# Fitting a nanobody to eukaryotic translation initiation factor 1

How do you bind a surface where oily side chains sit among lysines and acids? Covering the oily groups is favorable, but charges buried along with them lose their water and need new partners. This site on eukaryotic translation initiation factor 1 poses that problem across helices and loops.

Target sequence: MSAIQNLQTFDPFADATKGDDRLPAGTEDYIHIRIQQRNGRKTLTTVQGIATDYDKKKLVKAFKKKFACNGTVIEHPEYGEVIQLQGDQRKNICQFLIEIDLAKEEQLKVHGF

Starting nanobody: EVQLVESGGGVVQPGGSLRLSCAASGFDIEDSAMYWYRQAAGIERELIARINFFGITRYVDSVKGRFTISRDNSENTMYLQMNSLRAEDTGLYYCAKIRVPESGERLIIWGQGTLVTVSS

Backbone model:
Amino acid sequence: MSAIQNLQTFDPFADATKGDDRLPAGTEDYIHIRIQQRNGRKTLTTVQGIATDYDKKKLVKAFKKKFACNGTVIEHPEYGEVIQLQGDQRKNICQFLIEIDLAKEEQLKVHGF
Amino acid sequence: EVQLVESGGGVVQPGGSLRLSCAASGFDIEDSAMYWYRQAAGIERELIARINFFGITRYVDSVKGRFTISRDNSENTMYLQMNSLRAEDTGLYYCAKIRVPESGERLIIWGQGTLVTVSS
């Protein structure tokens, strides 16, 4: 028998915390994932709203490895550190953030340009 | 192919200790969140411990202070150190990884389990 099992209804940590305690709560509580496509330029995906005490450089390393893309952390005057990836990585980022238990699906806001 | 293999289970007296191992293949444990579950006879599997991408650990109250999760990225292996074992800790212990395939359904990938028996 396969050891793989779907336990979608079970989350014993839901009462104590929502995923990782270091995610912002009680505010705009969203990680914003945006795409930018410009005439004659490559598509970029940005990730905004990951808490300041998370190591975003470690995240970018993992994104680059898993998605086979370029990426960096940039400093934005209003938003602080923002992750920038080459290509349309919106779906890949959402899947990864959920898989690593950094965010739940309802905490992710995906935007078009 | 993602695979998880647990080991280190056995028979131990109450108050004793065991260290379980979860050897991972097909992905880098360093880039993952990983979980320990256990299953006693006649009961559904229960999540007991988690280590996230950044190495932050969480435990359910019944094991907190007694169990410690850790990982060795160079060996691609996660561990569960179990101290002050009690009879109610008896069961099959599984490591797990969450996968989110295309279109968003969360799936749990399990190992085969390792049996821990706490008895006199």

All structures and binding effects here come from a predictive model, with nothing measured at the bench. Residues are numbered sequentially along each chain, without an antibody numbering scheme. Each step changes the parent sequence, meaning the best nanobody so far, in its binding loops (CDRs).

## Polar and nonpolar contacts across the CDRs

Q: Glu102 in CDR3 forms a salt bridge with target Lys91. What does shortening it through Glu102Asp do?

A: The change is predicted to be harmless but no help, so the parent sequence stays. Asp102 makes a backbone hydrogen bond with target Lys91 and a hydrogen bond to Gln95, perhaps an even trade for the bridge.

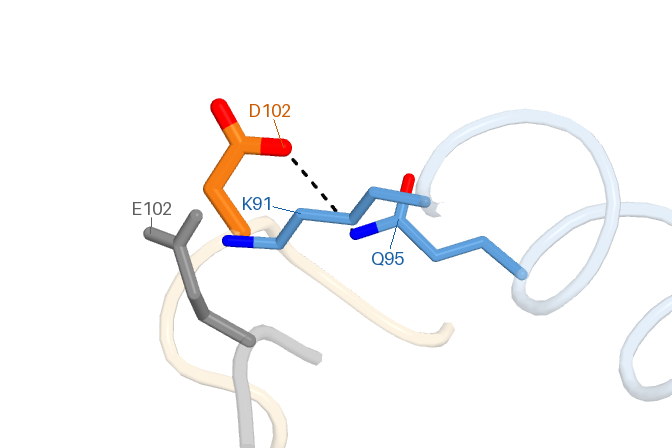
Glu102Asp by target Lys91 and Gln95, with the old side chain gray, the new one orange and target residues blue. The close-ups each come from a single predicted structure, whose polar contacts are dashed; only those that persist from model to model count as bonds in the text.

Q: Ala33 in CDR1 touches target Ile100, while Arg58 in CDR2 meets target Phe13 and Thr17 and pairs with Asp21. How does Ala33Ile/Arg58Lys fare?

A: Neither gain nor loss is predicted, and the pair is dropped. Ile33 still touches target Ile100, and the new lysine keeps Thr17 while pairing with Asp20. Both positions seem to do much the same job as before.

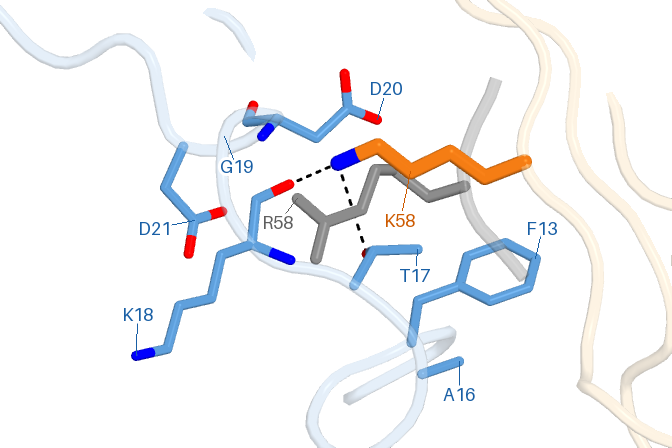
Arg58Lys near target Phe13, Thr17, Asp20 and Asp21.

Q: Asp31 in CDR1 forms a salt bridge with target Lys65, and Ile56 in CDR2 grazes target Arg22. What about Asp31Ile/Ile56Thr?

A: This is predicted to be harmless, though it is not adopted. Ile31 rests against target Ala62, possibly offsetting the lost bridge, and Thr56 only brushes target Asp20.

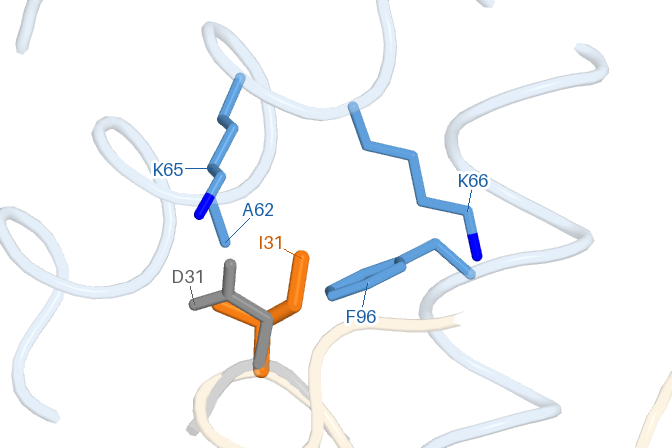
Asp31Ile near target Ala62 and Lys65.

Q: Arg50 in CDR2 lies against target Phe13 and pairs with Asp101. What follows from Arg50Ser?

A: Predicted binding holds level, and the parent sequence stands. Ser50 has no stable partner and the nanobody shifts, suggesting that the arginine's contacts are dispensable here.

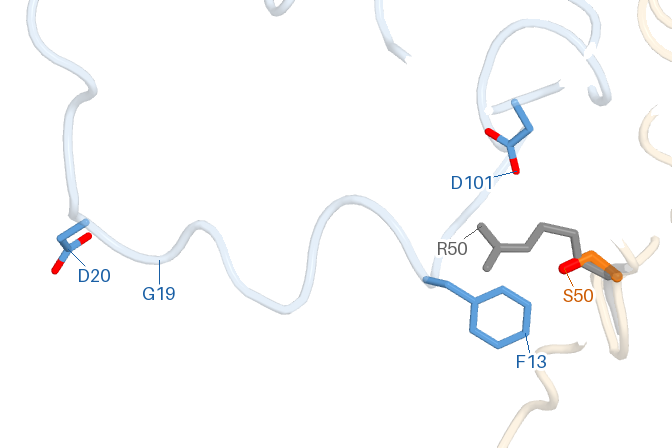
Arg50Ser near target Phe13 and Asp101.

Q: Ala33 offers target Ile100 a methyl group. What happens when Ala33Ser adds a hydroxyl?

A: It brings a predicted gain, and Ser33 enters the parent sequence. Serine keeps the packing and hydrogen-bonds to the backbone of target Ile100. That bond plausibly outweighs what the shifted nanobody gives up, including Arg50's bridge to target Asp101. Even an oily residue has a polar backbone to offer.

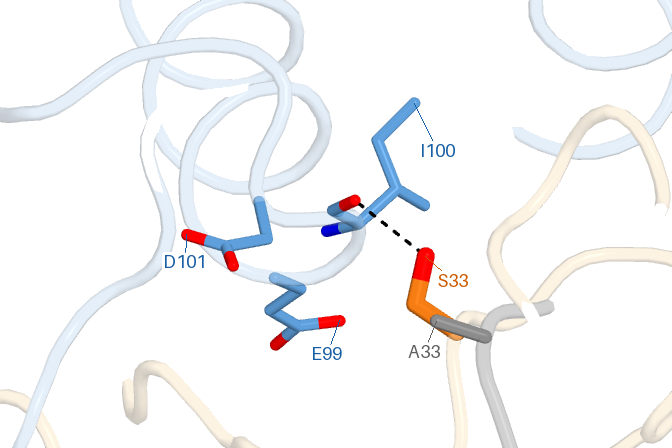
Ala33Ser beside target Glu99, Ile100 and Asp101.

## CDR2 and the target's helices

Q: Phe53 in CDR2 nestles among target Lys58, Leu59, Ala62, Phe96 and Ile100, while binder Arg58 now touches target Phe13. What does Phe53Tyr/Arg58Asn do?

A: The predicted loss is large, and the pair is discarded. The model cannot place the nanobody reliably, leaving no contacts to interpret. A hydroxyl may be costly in that mostly oily pocket, but either change could be responsible.

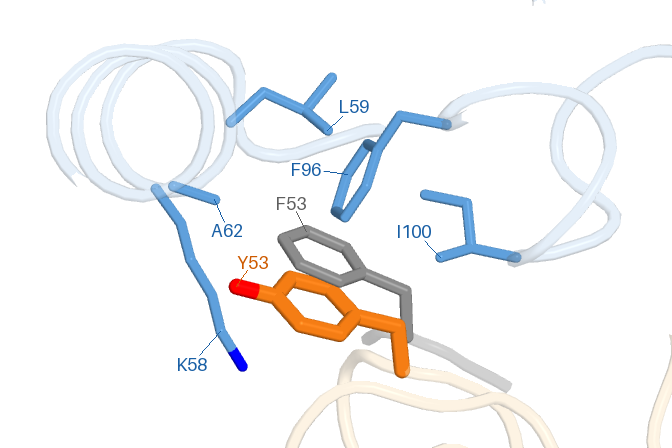
Phe53Tyr with target Leu59, Ala62, Phe96 and Ile100.

Q: Also in CDR2, Asn52 has no consistent target contact and Tyr59 skims target Phe13. How does Asn52Phe/Tyr59Gly turn out?

A: It is predicted to be very harmful and is not kept. No trustworthy arrangement emerges, and the old contacts do not explain why. Added bulk or glycine's flexibility might disturb the loop's shape.

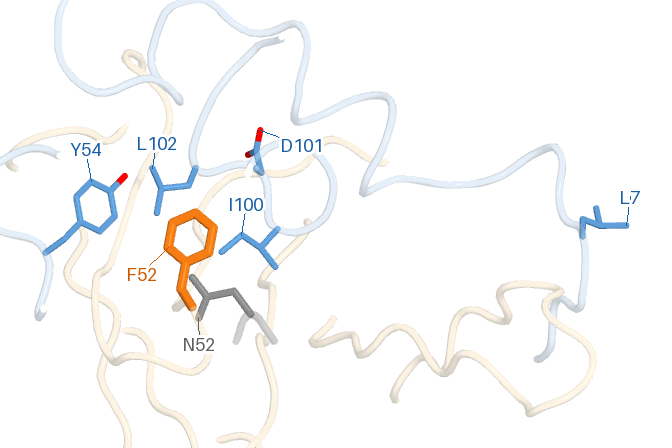
Asn52Phe with target Tyr54, Ile100 and Leu102.

Q: Phe53Leu/Tyr59Ala replaces both the ring in the helical pocket and the one skimming target Phe13. What is the effect?

A: A large predicted loss rules it out. Leu53 reaches only target Ile100, and neighboring Phe54 loses target Leu59 as the nanobody moves. Leucine probably fills the pocket poorly, although Ala59 may contribute.

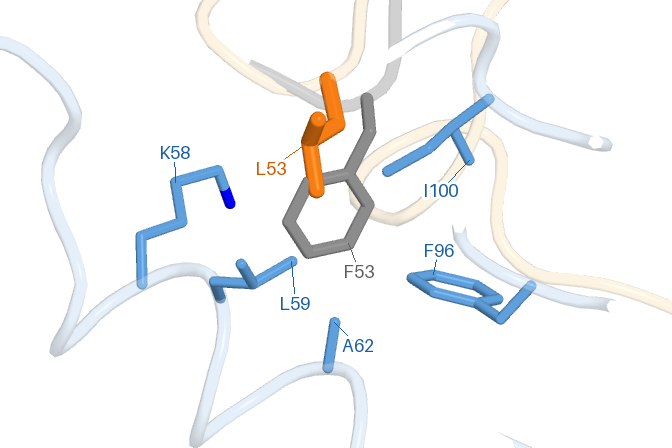
Phe53Leu with target Leu59, Phe96 and Ile100.

Q: What if Phe53Trp alone enlarges the ring that sits between target Leu59, Phe96 and Ile100?

A: The change is predicted to be severely harmful, so Phe53 stays. The complex has no dependable geometry. Tryptophan may simply be too big for a space that suits phenylalanine.

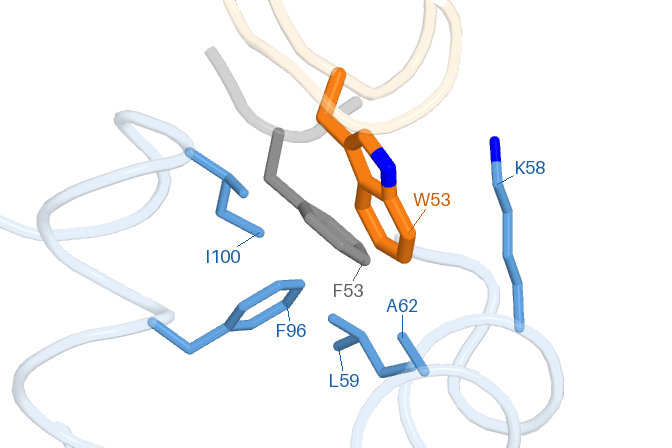
Phe53Trp with target Leu59, Ala62, Phe96 and Ile100.

## CDR3 and the surface around target Phe13

Q: In CDR3, Arg99 brushes target Glu99, and Glu102 now only grazes target Lys91 and Gln95. What comes of Arg99His/Glu102Asp?

A: Together they are predicted to be helpful, and both join the parent sequence. His99 still makes little contact, while Asp102 hydrogen-bonds with target Lys91 and Gln95. The nanobody resettles: Tyr35 and Tyr37 take over from Arg50 and Arg58 against target Phe13, and binder Leu47 meets target Ala16. This repacking may explain the gain. Glu102Asp alone was neutral in an earlier background and Arg99His is untested alone, so neither gets sole credit.

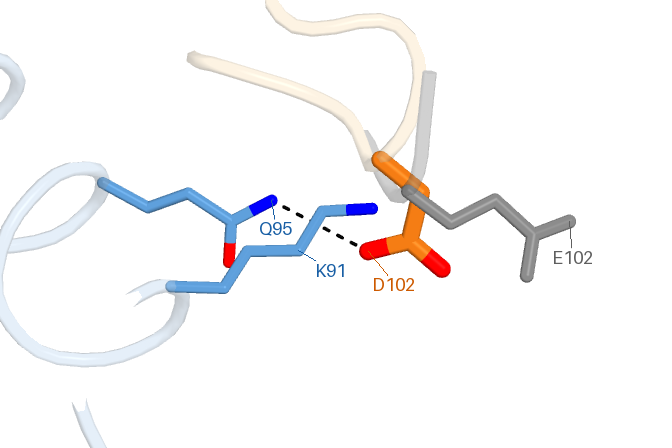
Glu102Asp beside target Lys91 and Gln95.

Q: Arg106 in CDR3 pairs with target Asp11 and lies against Phe13 and Ile98. How does Arg106Tyr compare?

A: It gives a predicted loss, and arginine remains. Tyr106 keeps target Ile98 and hydrogen-bonds to Asn6, but cannot form the salt bridge. Binder Tyr35 and Tyr37 also leave target Phe13, so the cost may combine lost charge pairing with a shifted fit.

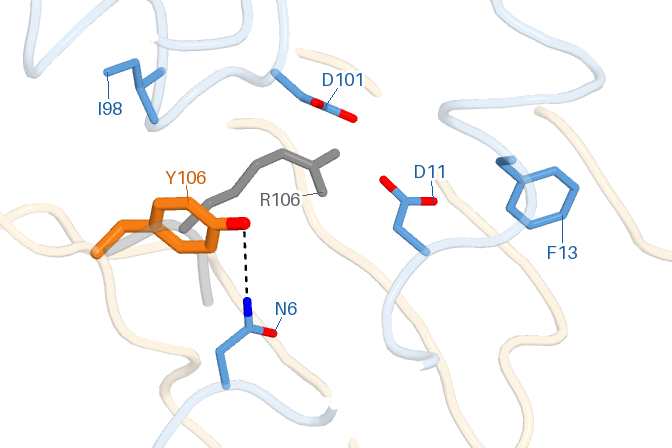
Arg106Tyr near target Asn6, Asp11, Phe13 and Ile98.

Q: Binder Arg58 now forms a salt bridge with target Asp20. What does Arg58Thr do?

A: The swap is predicted to be harmless, without displacing the parent sequence. Thr58 touches target Phe13 as binder Tyr35 and Tyr37 leave it. Apparently that ring can be covered in more than one way.

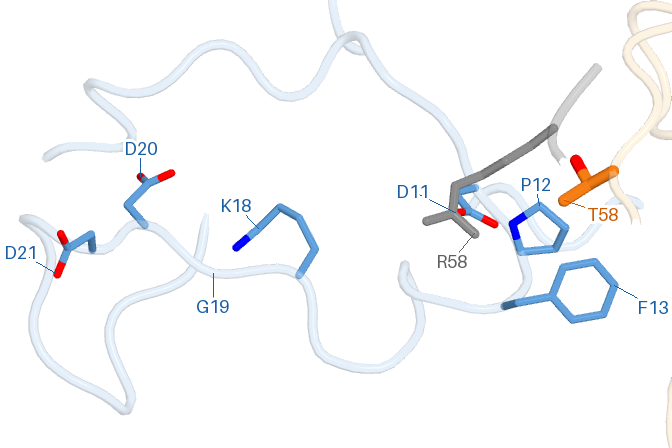
Arg58Thr near target Phe13 and Asp20.

Q: Binder Ser33 hydrogen-bonds to the backbone of target Ile100, and Ala96 in CDR3 touches target Phe13. What about adding charges with Ser33Arg/Ala96Glu?

A: The result is a large predicted loss, and neither is retained. Arg33 bridges to target Asp21 and Asp101, but the backbone bond disappears, as does binder Tyr35's bond to target Asp101. Glu96 finds no lasting partner. The new bridges may not repay the crowding and the cost of a charge beside an oily ring.

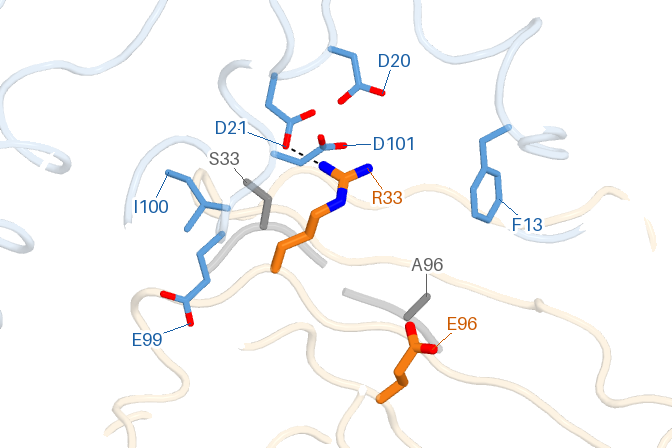
Ser33Arg/Ala96Glu near target Phe13, Asp21, Ile100 and Asp101.

## The patch at target Tyr54 and loop positions off the interface

Q: Binder Asp31 pairs with target Lys65 and touches Phe96, while Phe54 in CDR2 covers target Tyr54, Asp55 and Leu59. How does Asp31Trp/Phe54Leu fare?

A: It is predicted to be very harmful and is set aside. The model settles on no reliable placement. Extra bulk at binder position 31 and a missing ring at 54 could both matter, but this step cannot separate them.

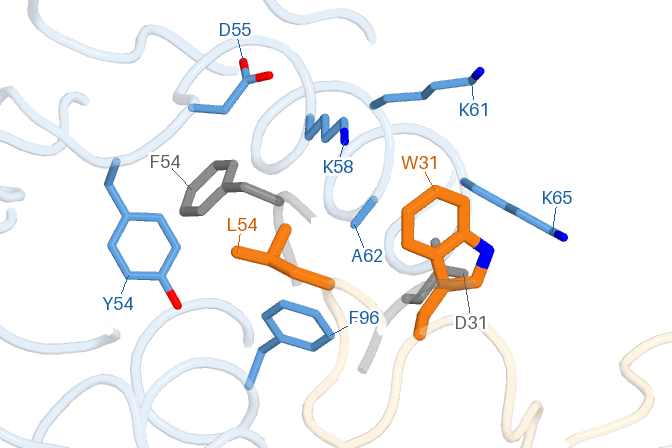
Asp31Trp/Phe54Leu with target Tyr54, Asp55, Lys65 and Phe96.

Q: Ile29 in CDR1 makes no regular contact with the target. Does trimming it with Ile29Val matter?

A: Predicted binding is about the same, so the parent sequence carries on. Val29 is likewise out of contact, and the loop presumably tolerates one carbon fewer.

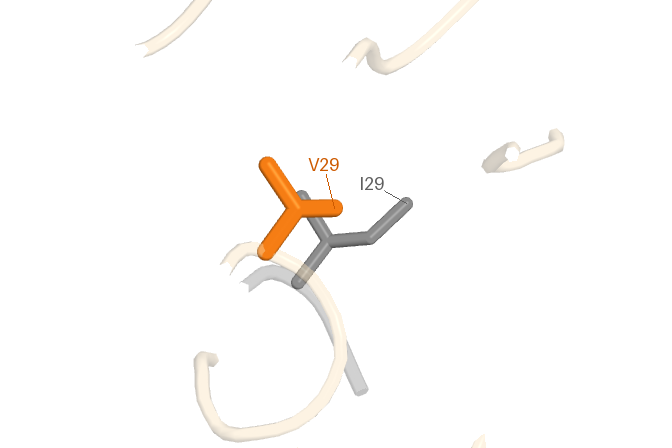
Ile29Val, with no target residue near enough to draw.

Q: Phe54Ile puts a branched side chain where the ring meets target Tyr54, Asp55 and Leu59. What happens?

A: The predicted loss is large, and Phe54 is kept. Ile54 holds only target Tyr54, and the nanobody shifts. Being oily seems insufficient without the ring's reach.

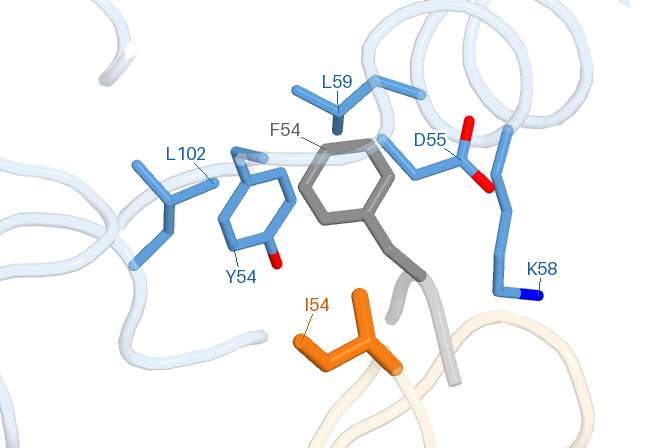
Phe54Ile near target Tyr54, Asp55 and Leu59.

Q: Leu107 in CDR3 has no stable target partner. What does Leu107Ile do?

A: It is predicted to be harmless, but is not carried forward. Ile107 also lacks a partner. Neighboring Arg106 loses its bridge to target Asp11, suggesting that this bridge alone does not explain the Arg106Tyr result.

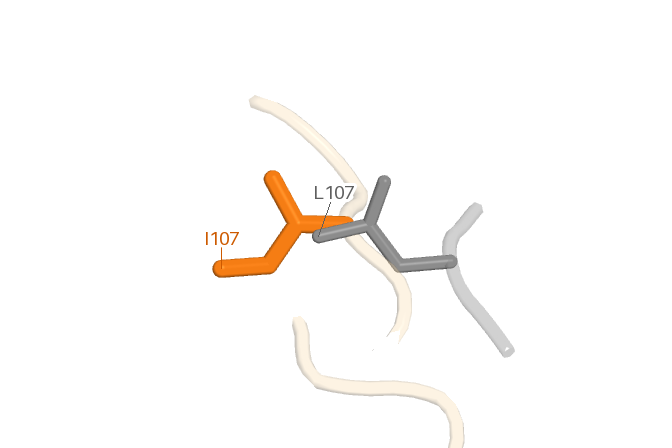
Leu107Ile, with no target residue close enough to show.

Q: How does Phe54Leu fare by itself, replacing the ring against target Tyr54, Asp55 and Leu59?

A: It is predicted to be harmful, though less so than isoleucine, and the parent sequence stays. Leu54 touches target Tyr54 and Lys58 but misses Asp55 and Leu59. Branching farther from the backbone may make leucine the closer mimic of phenylalanine. The heavier loss with Asp31Trp/Phe54Leu suggests that tryptophan added damage there.

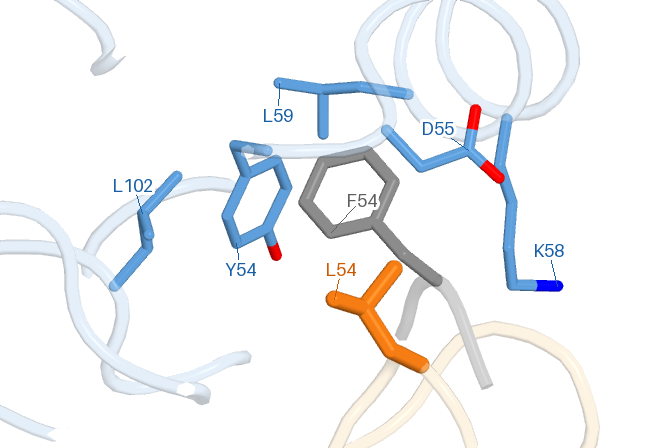
Phe54Leu near target Tyr54, Asp55, Lys58 and Leu59.

## The whole interface

The best design carries Ala33Ser/Arg99His/Glu102Asp, a large predicted gain over the start.

Its sequence: EVQLVESGGGVVQPGGSLRLSCAASGFDIEDSSMYWYRQAAGIERELIARINFFGITRYVDSVKGRFTISRDNSENTMYLQMNSLRAEDTGLYYCAKIHVPDSGERLIIWGQGTLVTVSS

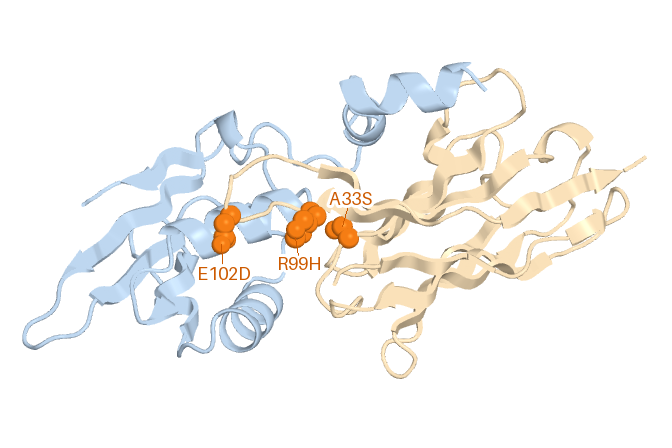
The final complex, with the target pale blue, the binder pale orange and side chains that differ from the start as orange spheres.

The predictions favor two phenylalanines in CDR2: Phe53 in the pocket lined by target Leu59, Ala62, Phe96 and Ile100, and Phe54 across target Tyr54, Asp55 and Leu59. Every step that replaces either brings a predicted loss. They also favor small polar partners nearby, with Ser33 bonding to the backbone of target Ile100 and, when accompanied by His99, Asp102 meeting target Lys91 and Gln95.

Target Pro12 and Phe13 form another oily patch, covered in the best design by binder Tyr35, Tyr37, Ala96, Ile98, Arg106, Ile108 and Trp110, with arginine preferred over tyrosine at 106. Individual salt bridges from binder positions 31, 50 and 58 appear more negotiable.

The modelled results argue against a larger ring at binder position 53, branched side chains at 54, and bulky charges at 33 and 96 together. They also suggest caution with Asn52 and Tyr59, changed only in pairs that fared badly. Above all, they favor rings that fit the target's oily patches closely, bordered by short side chains that make hydrogen bonds.